Mutations in a minibinder against N-acetylmuramoyl-L-alanine amidase

The target is N-acetylmuramoyl-L-alanine amidase from Bacillota, possibly a single domain of it.

Target sequence: MYIDKLPIKYNYSSRNGVVPKFIVVHDTGNKSSTADAHNHYKYFNGGNRNASAHYFVDDKGVVETVEVSLSAWHCGDGKGKYGITNSNSIGVELCINEGSDFEKTKSNALELIRFLMSTYNIGKNNVARHYDASRKNCPRSMSKNNWNDWWVFRELI

Starting binder sequence: DEIDFSKKLPSSVEDEMASLLREFMTREELEDDDAIIALLRSRGYTLQQAYLMLFDVYYHDWEDR

Predicted structure:
Amino acid sequence: MYIDKLPIKYNYSSRNGVVPKFIVVHDTGNKSSTADAHNHYKYFNGGNRNASAHYFVDDKGVVETVEVSLSAWHCGDGKGKYGITNSNSIGVELCINEGSDFEKTKSNALELIRFLMSTYNIGKNNVARHYDASRKNCPRSMSKNNWNDWWVFRELI
Amino acid sequence: DEIDFSKKLPSSVEDEMASLLREFMTREELEDDDAIIALLRSRGYTLQQAYLMLFDVYYHDWEDR
Repeated sequence: MYIDKLPIKYNYSSRNGVVPKFIVVHDTGNKSSTADAHNHYKYFNGGNRNASAHYFVDDKGVVETVEVSLSAWHCGDGKGKYGITNSNSIGVELCINEGSDFEKTKSNALELIRFLMSTYNIGKNNVARHYDASRKNCPRSMSKNNWNDWWVFRELI
Repeated sequence: DEIDFSKKLPSSVEDEMASLLREFMTREELEDDDAIIALLRSRGYTLQQAYLMLFDVYYHDWEDR
């Protein structure tokens, strides 16, 4: 699997020695045709945004924007109330841009997630929704019918 | 179609985003991006600004939880 490594100059911090234990899955929410993975890189590399992720995934592939050794700003958990934080997790954002093949995007994300699970010794039970970290309705593209599409997606891991 | 996503919005546009959120408060979600772009264009924002505002909306934490 090819990962396009495009490190951003803003919007990351130290993990302060915390080891990542979770993979947190989001979607970007933005259905604009322009909202692909590379344009998210450009956006997050353009200045302080108070948000980021380690990976943006679309139907063309995977962009890495923050090294896993660093913390991205994706969980919105506030206080670690649910045990998943920016410091202990890897953030993976699925693009939902118009004109893209979302089934291919999901396939690329599954390949990435399997790679991350193996590389960082993260079990399937620790592949989580943003919803699990903060109760935000995210990934929104999978939340209908009691998260049916999420449970289907997770079973394919 | 050369939108420069690396640019920041002017601070005056950021102030206006709170007003736009209030105008859109009854929408379940910002799902009709063509309509949002058209609305922003009708308010005098450039295409460059409108697309950047759309990115900002999805990552801005100004909506309360």

All structures here are computed, and every effect on binding is a prediction that no experiment has checked.

1. What do D33->S, Y59->H and H60->S do to the starting design, the first baseline? Binder D33 touches target K31 and hydrogen-bonds to its backbone. Y59 lies against target H40, F44, A51 and E93, hydrogen-bonding to E93, while binder H60 has no lasting contact. Result: Predicted binding is improved, and this variant becomes the baseline. S33 hydrogen-bonds to the backbone of both target K31 and S32, and H59 rests on target Y43 and F44, though binder Y58 loses its hydrogen bond to target G29. A small hydroxyl side chain may suit the target loop at K31, but no mutation is tested alone.

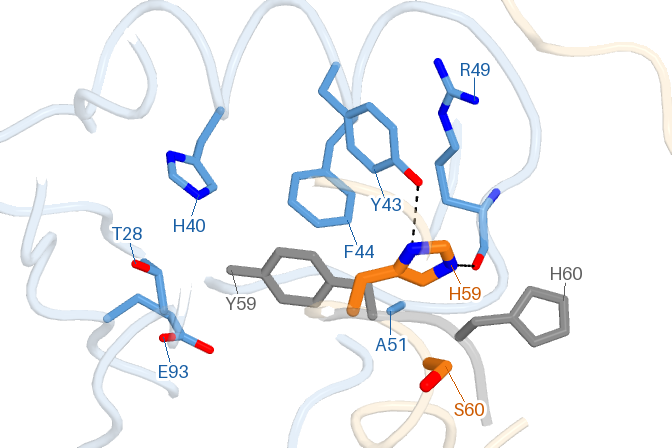
Y59->H and H60->S near target H40, Y43, F44 and E93, with old side chains gray, new ones orange and target residues blue. Here and below, any dashes link polar atoms that lie close in one sampled model; the text goes by what most predictions agree on, which may be fewer bonds.

2. How does the binder fare with S6->H, Y51->S and Y58->Q? Its loop residue S6 grazes target K42, G46 and R49. On helix 4, Y51 meets target S32, and Y58 covers target G29 and N30. Result: There is a large predicted loss, and the variant cannot be placed reliably on the target. Removing two aromatic rings may leave too little surface against this target loop.

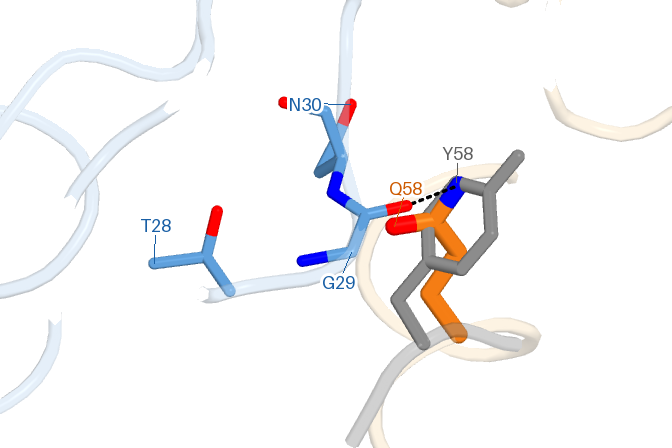
Y58->Q beside target T28, G29 and N30.

3. What follows from F5->S together with F55->L? Binder F5, in a loop, touches target T34 and N39, while F55 on helix 4 sits among target A35, N39, H40 and Y43. Result: Predicted binding is sharply reduced, with no dependable bound arrangement. Both replacements are smaller, which probably leaves the patch around target N39 poorly covered.

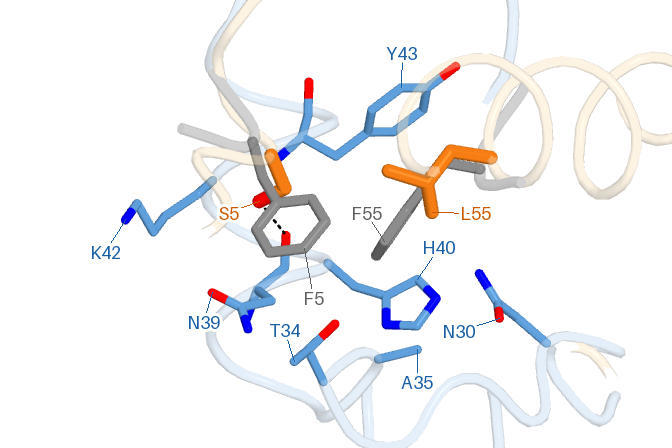
F5->S and F55->L with target T34, A35, N39, H40 and Y43.

4. What is the effect of V13->A and Y58->H? Binder V13 on helix 1 makes no regular contact, and Y58 lies over target G29 and N30. Result: The variant is inferior by the score. H58 touches target N30 and hydrogen-bonds to the backbone of G29, but no longer packs against it. The binder's N-terminal loop trades some packing contacts and loses hydrogen bonds to target N48 and R49. The new bond may not make up for these losses.

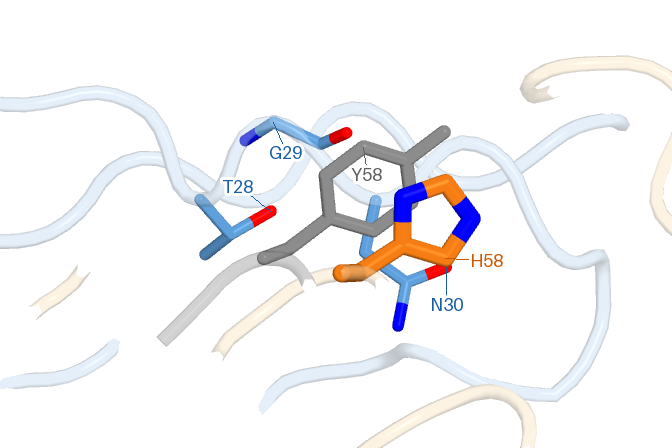
Y58->H next to target T28, G29 and N30.

5. What happens with F5->E, Y51->L and R65->W? Binder F5 contacts target T34 and N39, Y51 contacts target S32, and the C-terminal R65 leans on target W73. Result: The predicted loss is large, and the binder's position becomes uncertain. A carboxylate in place of the packed ring of F5 is one plausible cause, though the other mutations may contribute.

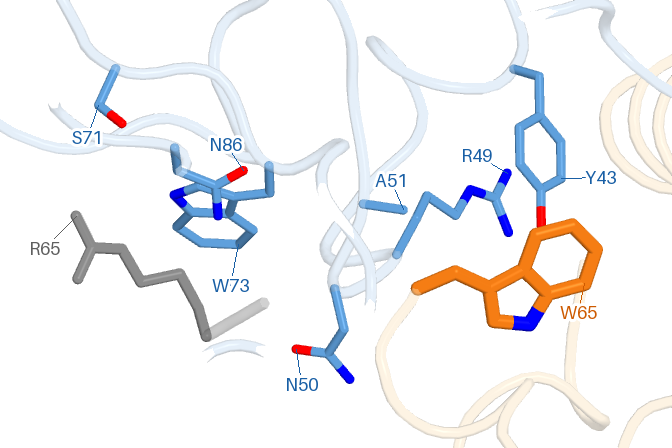
R65->W, overlaid on the baseline's pose, near target R49, N50 and W73.

6. How do L54->V, F55->M and W62->F compare with the baseline? On helix 4, L54 brushes target N30 and S32, and F55 meets target A35, N39, H40 and Y43. Binder loop residue W62 touches target T28, F44, A51, F56 and E93. Result: This variant is far inferior by the score, and no convincing complex emerges. Losing the broad tryptophan ring could matter, as could placing valine, a poor helix former, in helix 4.

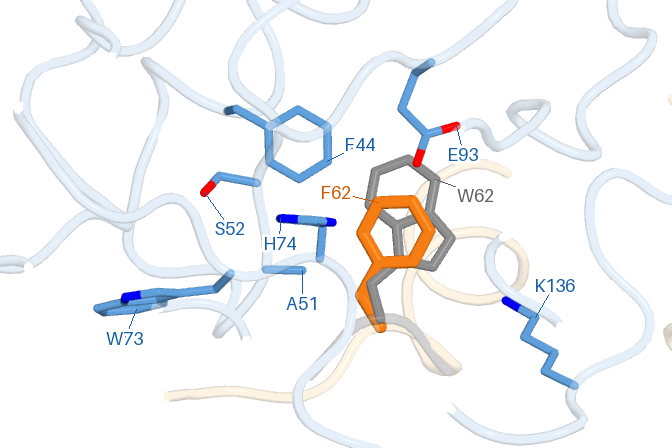
W62->F among target F44, A51, W73 and E93.

7. What about M17->I paired with F55->M? Binder M17 on helix 1 has no persistent contact, while F55 lies against target A35, N39, H40 and Y43. Result: The pair brings a predicted gain and joins the baseline. M55 keeps the same partners as the binder shifts. F5 now also reaches target K42 and Y43, although binder K8 loosens from target N48 and R49, and binder D34 nears the like-charged target E98. Flexible methionine may let the interface settle better, but its share cannot be separated from that of I17.

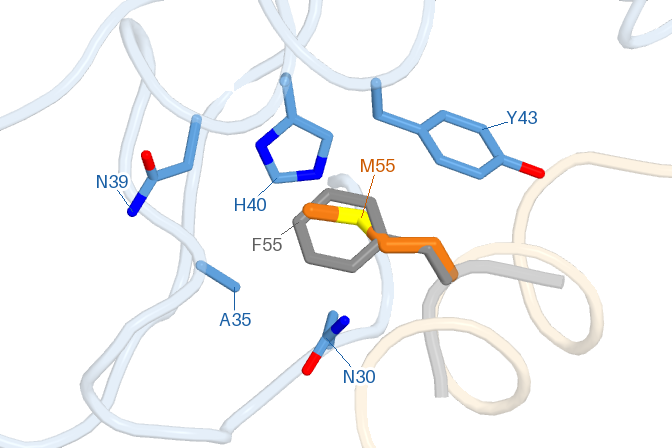
F55->M with target A35, N39, H40 and Y43.

8. What comes of F5->L, K8->G and S60->E? Binder F5 spans target T34, N39, K42 and Y43. Loop residues K8 and S60 of the binder only skim target R49, and K8 also skims target N48. Result: Predicted binding is greatly reduced. L5 retains only target N39, and M55 loses target A35, despite new packing by binder S6 and Y51. Leucine seems too small to replace the ring, and glycine may slacken the loop.

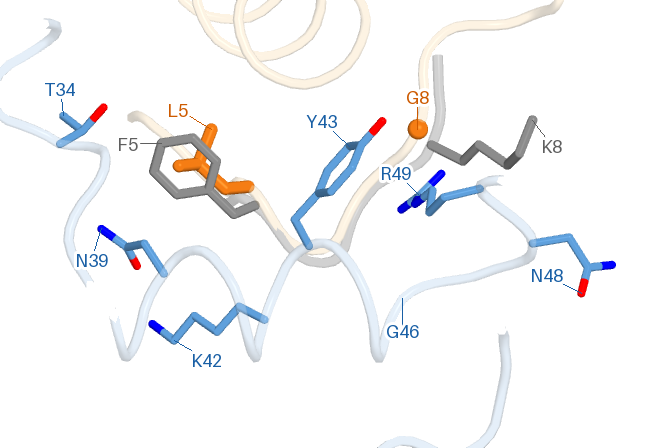
F5->L and K8->G near target T34, N39, K42, Y43, N48 and R49.

9. What does Y58->Q do on its own? The binder's tyrosine rests on target G29 and N30. Result: It causes a large predicted loss. Q58 touches the same residues, while binder F5 loses target K42 and binder L52 gains target Y43. The contacts hardly explain so large an effect, but a flat ring may cover the glycine-containing loop better than a flexible polar chain.

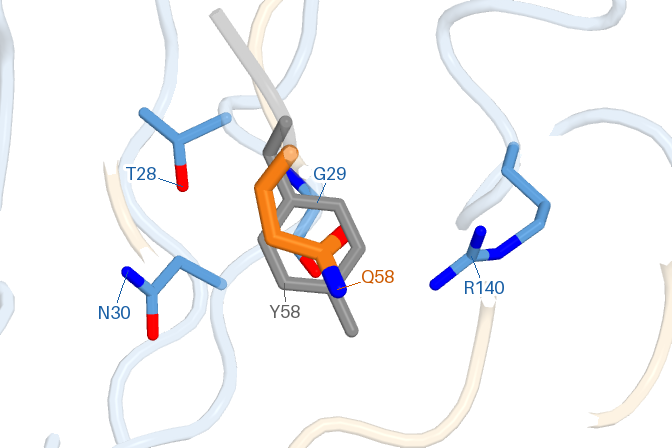
Y58->Q with target T28, G29, N30 and R140.

10. How does helix 4 respond to L52->I, L54->V and M55->R? L52 lightly touches target Y43, L54 meets target N30, and M55 contacts target A35, N39, H40 and Y43. Result: By the score the variant is far inferior, and it has no reliable placement. Arginine probably brings a charge into a snug packing site, and two beta-branched residues may weaken the helix.

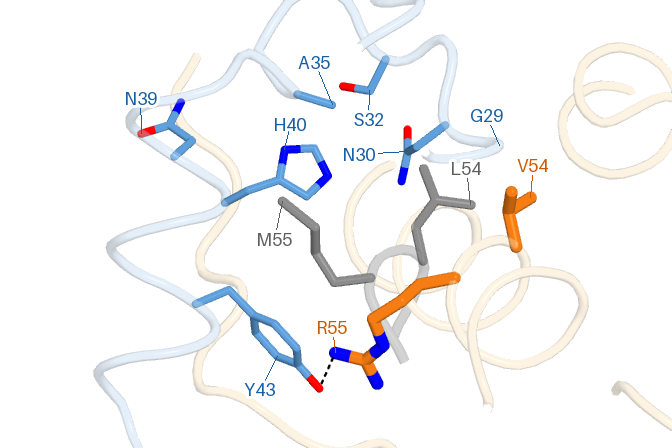
M55->R and L54->V near target N30, A35, N39, H40 and Y43.

11. What changes with E31->S alone? Binder E31, on helix 2, lies against target R140 and forms a salt bridge with it. Result: Predicted binding is strongly reduced, and the bound position is no longer clear. Serine is short and neutral, so losing the reach and charge that engage R140 is the likely reason.

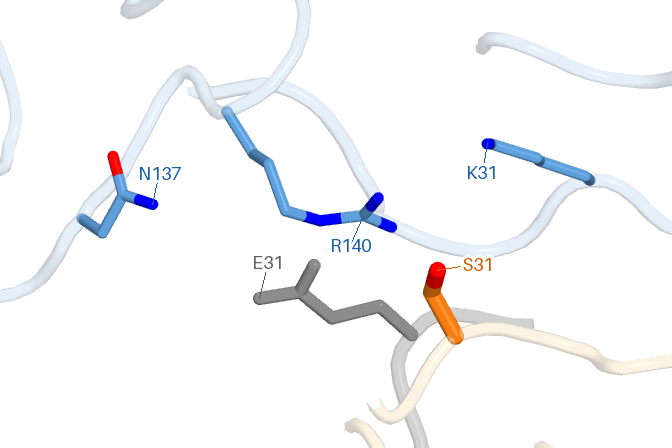
E31->S, overlaid on the baseline's pose, with target K31, N137 and R140.

12. Where do S33->Y and Y58->Q lead? Binder S33 on helix 3 touches target K31 and hydrogen-bonds to its backbone, and Y58 covers target G29 and N30. Result: They give a large predicted loss, without a trustworthy model of the complex. Y58->Q does comparable harm alone, so little can be concluded about tyrosine at position 33.

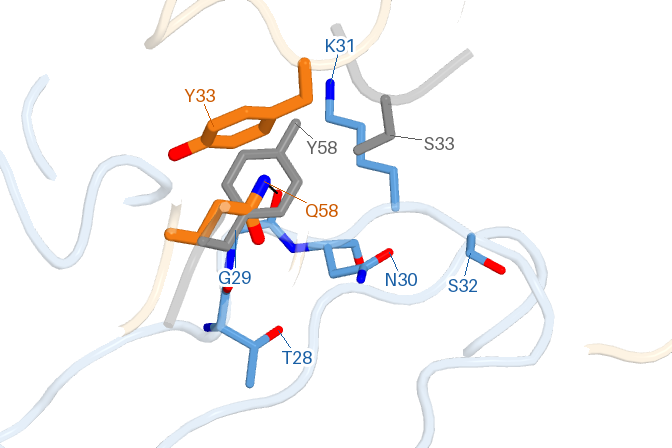
Y58->Q and S33->Y along target G29, N30, K31 and S32.

13. What if E31->Y is combined with M55->R? Binder E31 pairs with target R140, and M55 nestles among target A35, N39, H40 and Y43. Result: The combination is far inferior by the score, and its docking is uncertain. Tyrosine cannot form the salt bridge and arginine adds charge to a packing site, so either could be responsible.

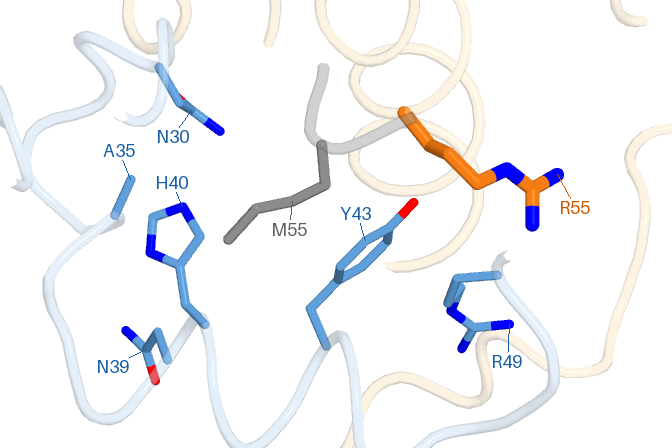
M55->R beside target A35, N39, H40 and Y43.

14. How do F5->N and D56->E turn out? Binder F5 contacts target T34, N39, K42 and Y43, and D56 on helix 4 hydrogen-bonds to that same Y43. Result: Predicted binding is much reduced, with no well-defined complex. Asparagine lacks the ring's broad surface, and the longer glutamate may misplace the hydrogen bond.

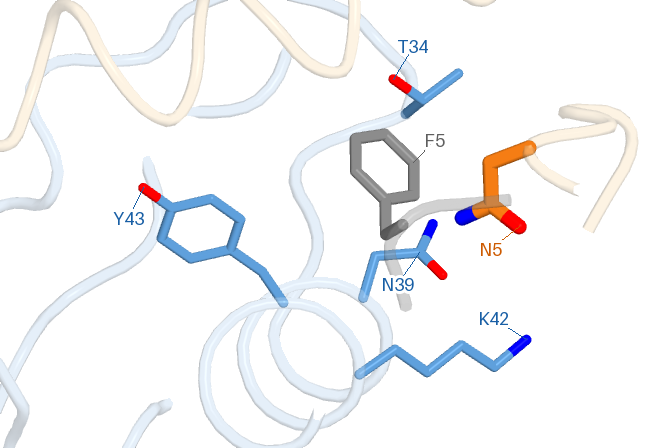
F5->N, overlaid on the baseline's pose, with target T34, N39, K42 and Y43.

15. What is the outcome of K8->R? The binder's lysine makes only glancing contact with target N48 and R49. Result: There is a predicted loss. R8 hydrogen-bonds to the backbone of target N48 but brings its positive charge close to target R49, and the repulsion may outweigh the bond.

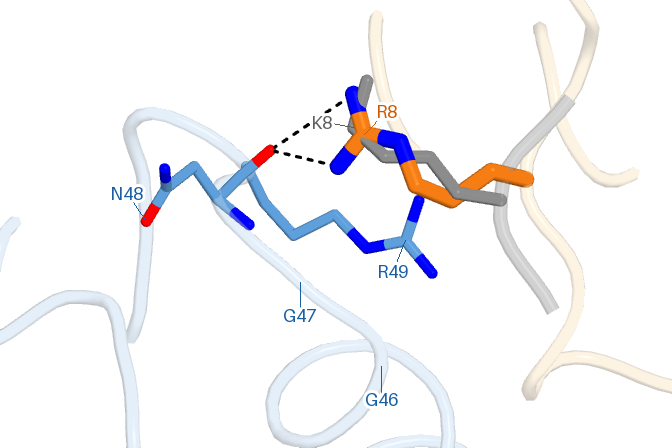
K8->R near target G46, G47, N48 and R49.

16. How does F5->Y affect the binder? The phenylalanine lies across target T34, N39, K42 and Y43. Result: The variant is superior by the score and becomes the baseline. Y5 gives up target K42 but still packs against T34, N39 and Y43, and it adds a hydrogen bond to T34. Binder K8 also regains its bond to the backbone of target N48. Tyrosine probably suits this partly polar patch because it keeps the ring while adding a hydroxyl.

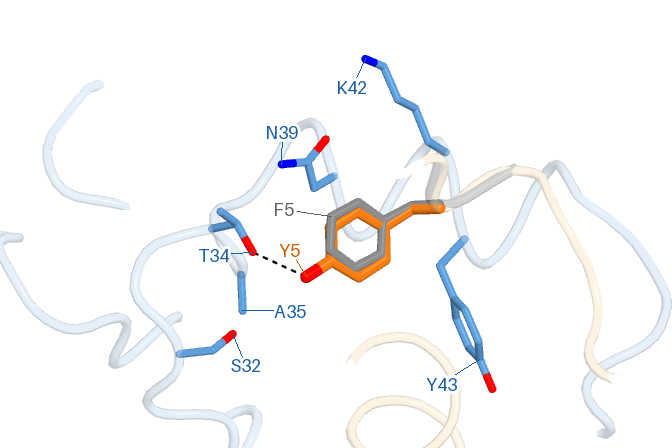
F5->Y with target T34, N39, K42 and Y43.

17. What do the loop mutations S6->A and D61->A bring? Binder S6 just reaches target K42, G46 and R49, and D61 has no consistent contact. Result: Predicted binding is heavily reduced. A6 keeps the same light contacts and A61 gains a backbone hydrogen bond to target K136, so the contacts do not explain the loss.

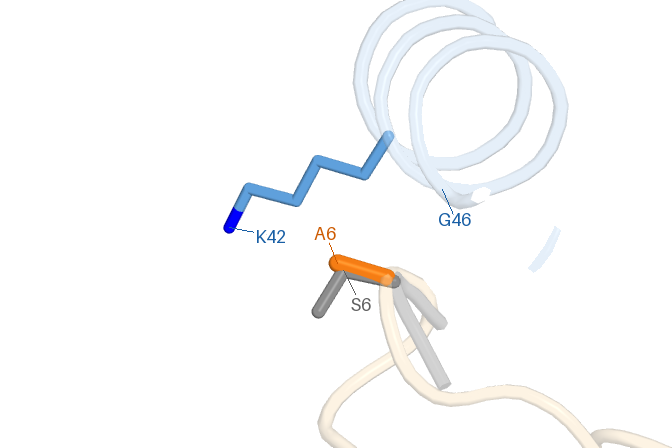
S6->A beside target K42 and G46.

18. How does a variant with K8->M, Y51->H and Y58->L perform? Binder K8 hydrogen-bonds to the backbone of target N48 and touches R49. Binder Y51 now has no stable contact, and Y58 sits on target G29 and N30. Result: It is inferior by the score. M8 lies along target G46, G47 and R49, L58 keeps the tyrosine's partners, and target R49 gains a hydrogen bond with binder Y5 and a salt bridge with binder D56. However, M55 loses target A35 and H59 loses its packing and hydrogen bond with target H40, which may cost more than the additions supply.

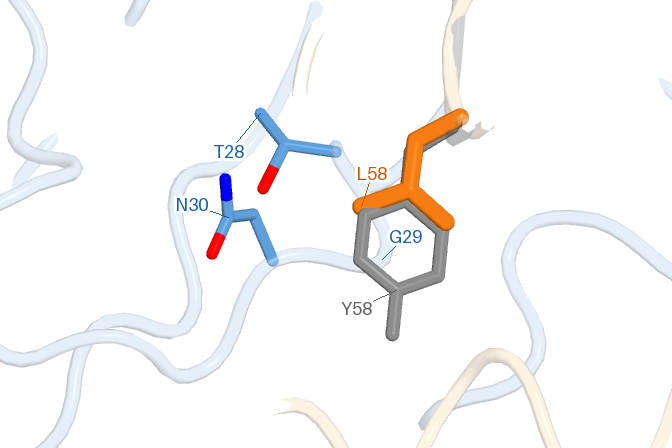
Y58->L against target T28, G29 and N30.

The best design overall is variant 16, a large predicted gain over the start. It carries F5->Y, M17->I, D33->S, F55->M, Y59->H and H60->S, and its interface is modeled with confidence.

Final binder sequence: DEIDYSKKLPSSVEDEIASLLREFMTREELEDSDAIIALLRSRGYTLQQAYLMLMDVYHSDWEDR

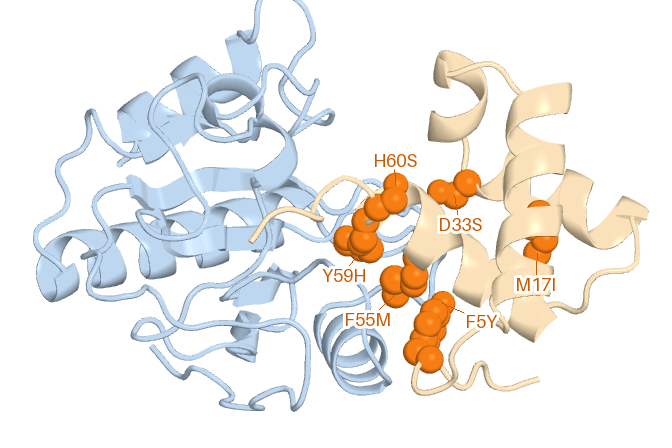
The final complex, with the target pale blue, the binder pale orange and side chains that differ from the start as orange spheres.

What does this target want from a binder? The predictions favor broad, uncharged side chains over target T34, A35, N39, H40 and Y43. Binder position 5 does best with an aromatic ring, especially tyrosine, which also hydrogen-bonds to target T34. Methionine fits at binder position 55, with D56 and H59 hydrogen-bonding to target Y43 and H40 respectively. Along the target loop from G29 to K31, the favored binder has L54 and Y58 for packing and S33 for a hydrogen bond to the backbone. S33, M55 and H59 all arrive with other mutations, so their individual value is uncertain. Glutamate is favored at binder position 31, facing target R140, while binder K7 and K8 hold target R49 and N48 through hydrogen bonds involving the backbone.

The predictions disfavor replacing binder Y58 or E31, and putting arginine at position 8, near target R49. Variants that remove the ring at position 5, place arginine at 55 or valine at 54, or change S6 and D61 to alanine also fare badly, though these are seen only in combinations. Overall, the predictions favor preserving the existing packing, since several variants add a hydrogen bond and still fall behind.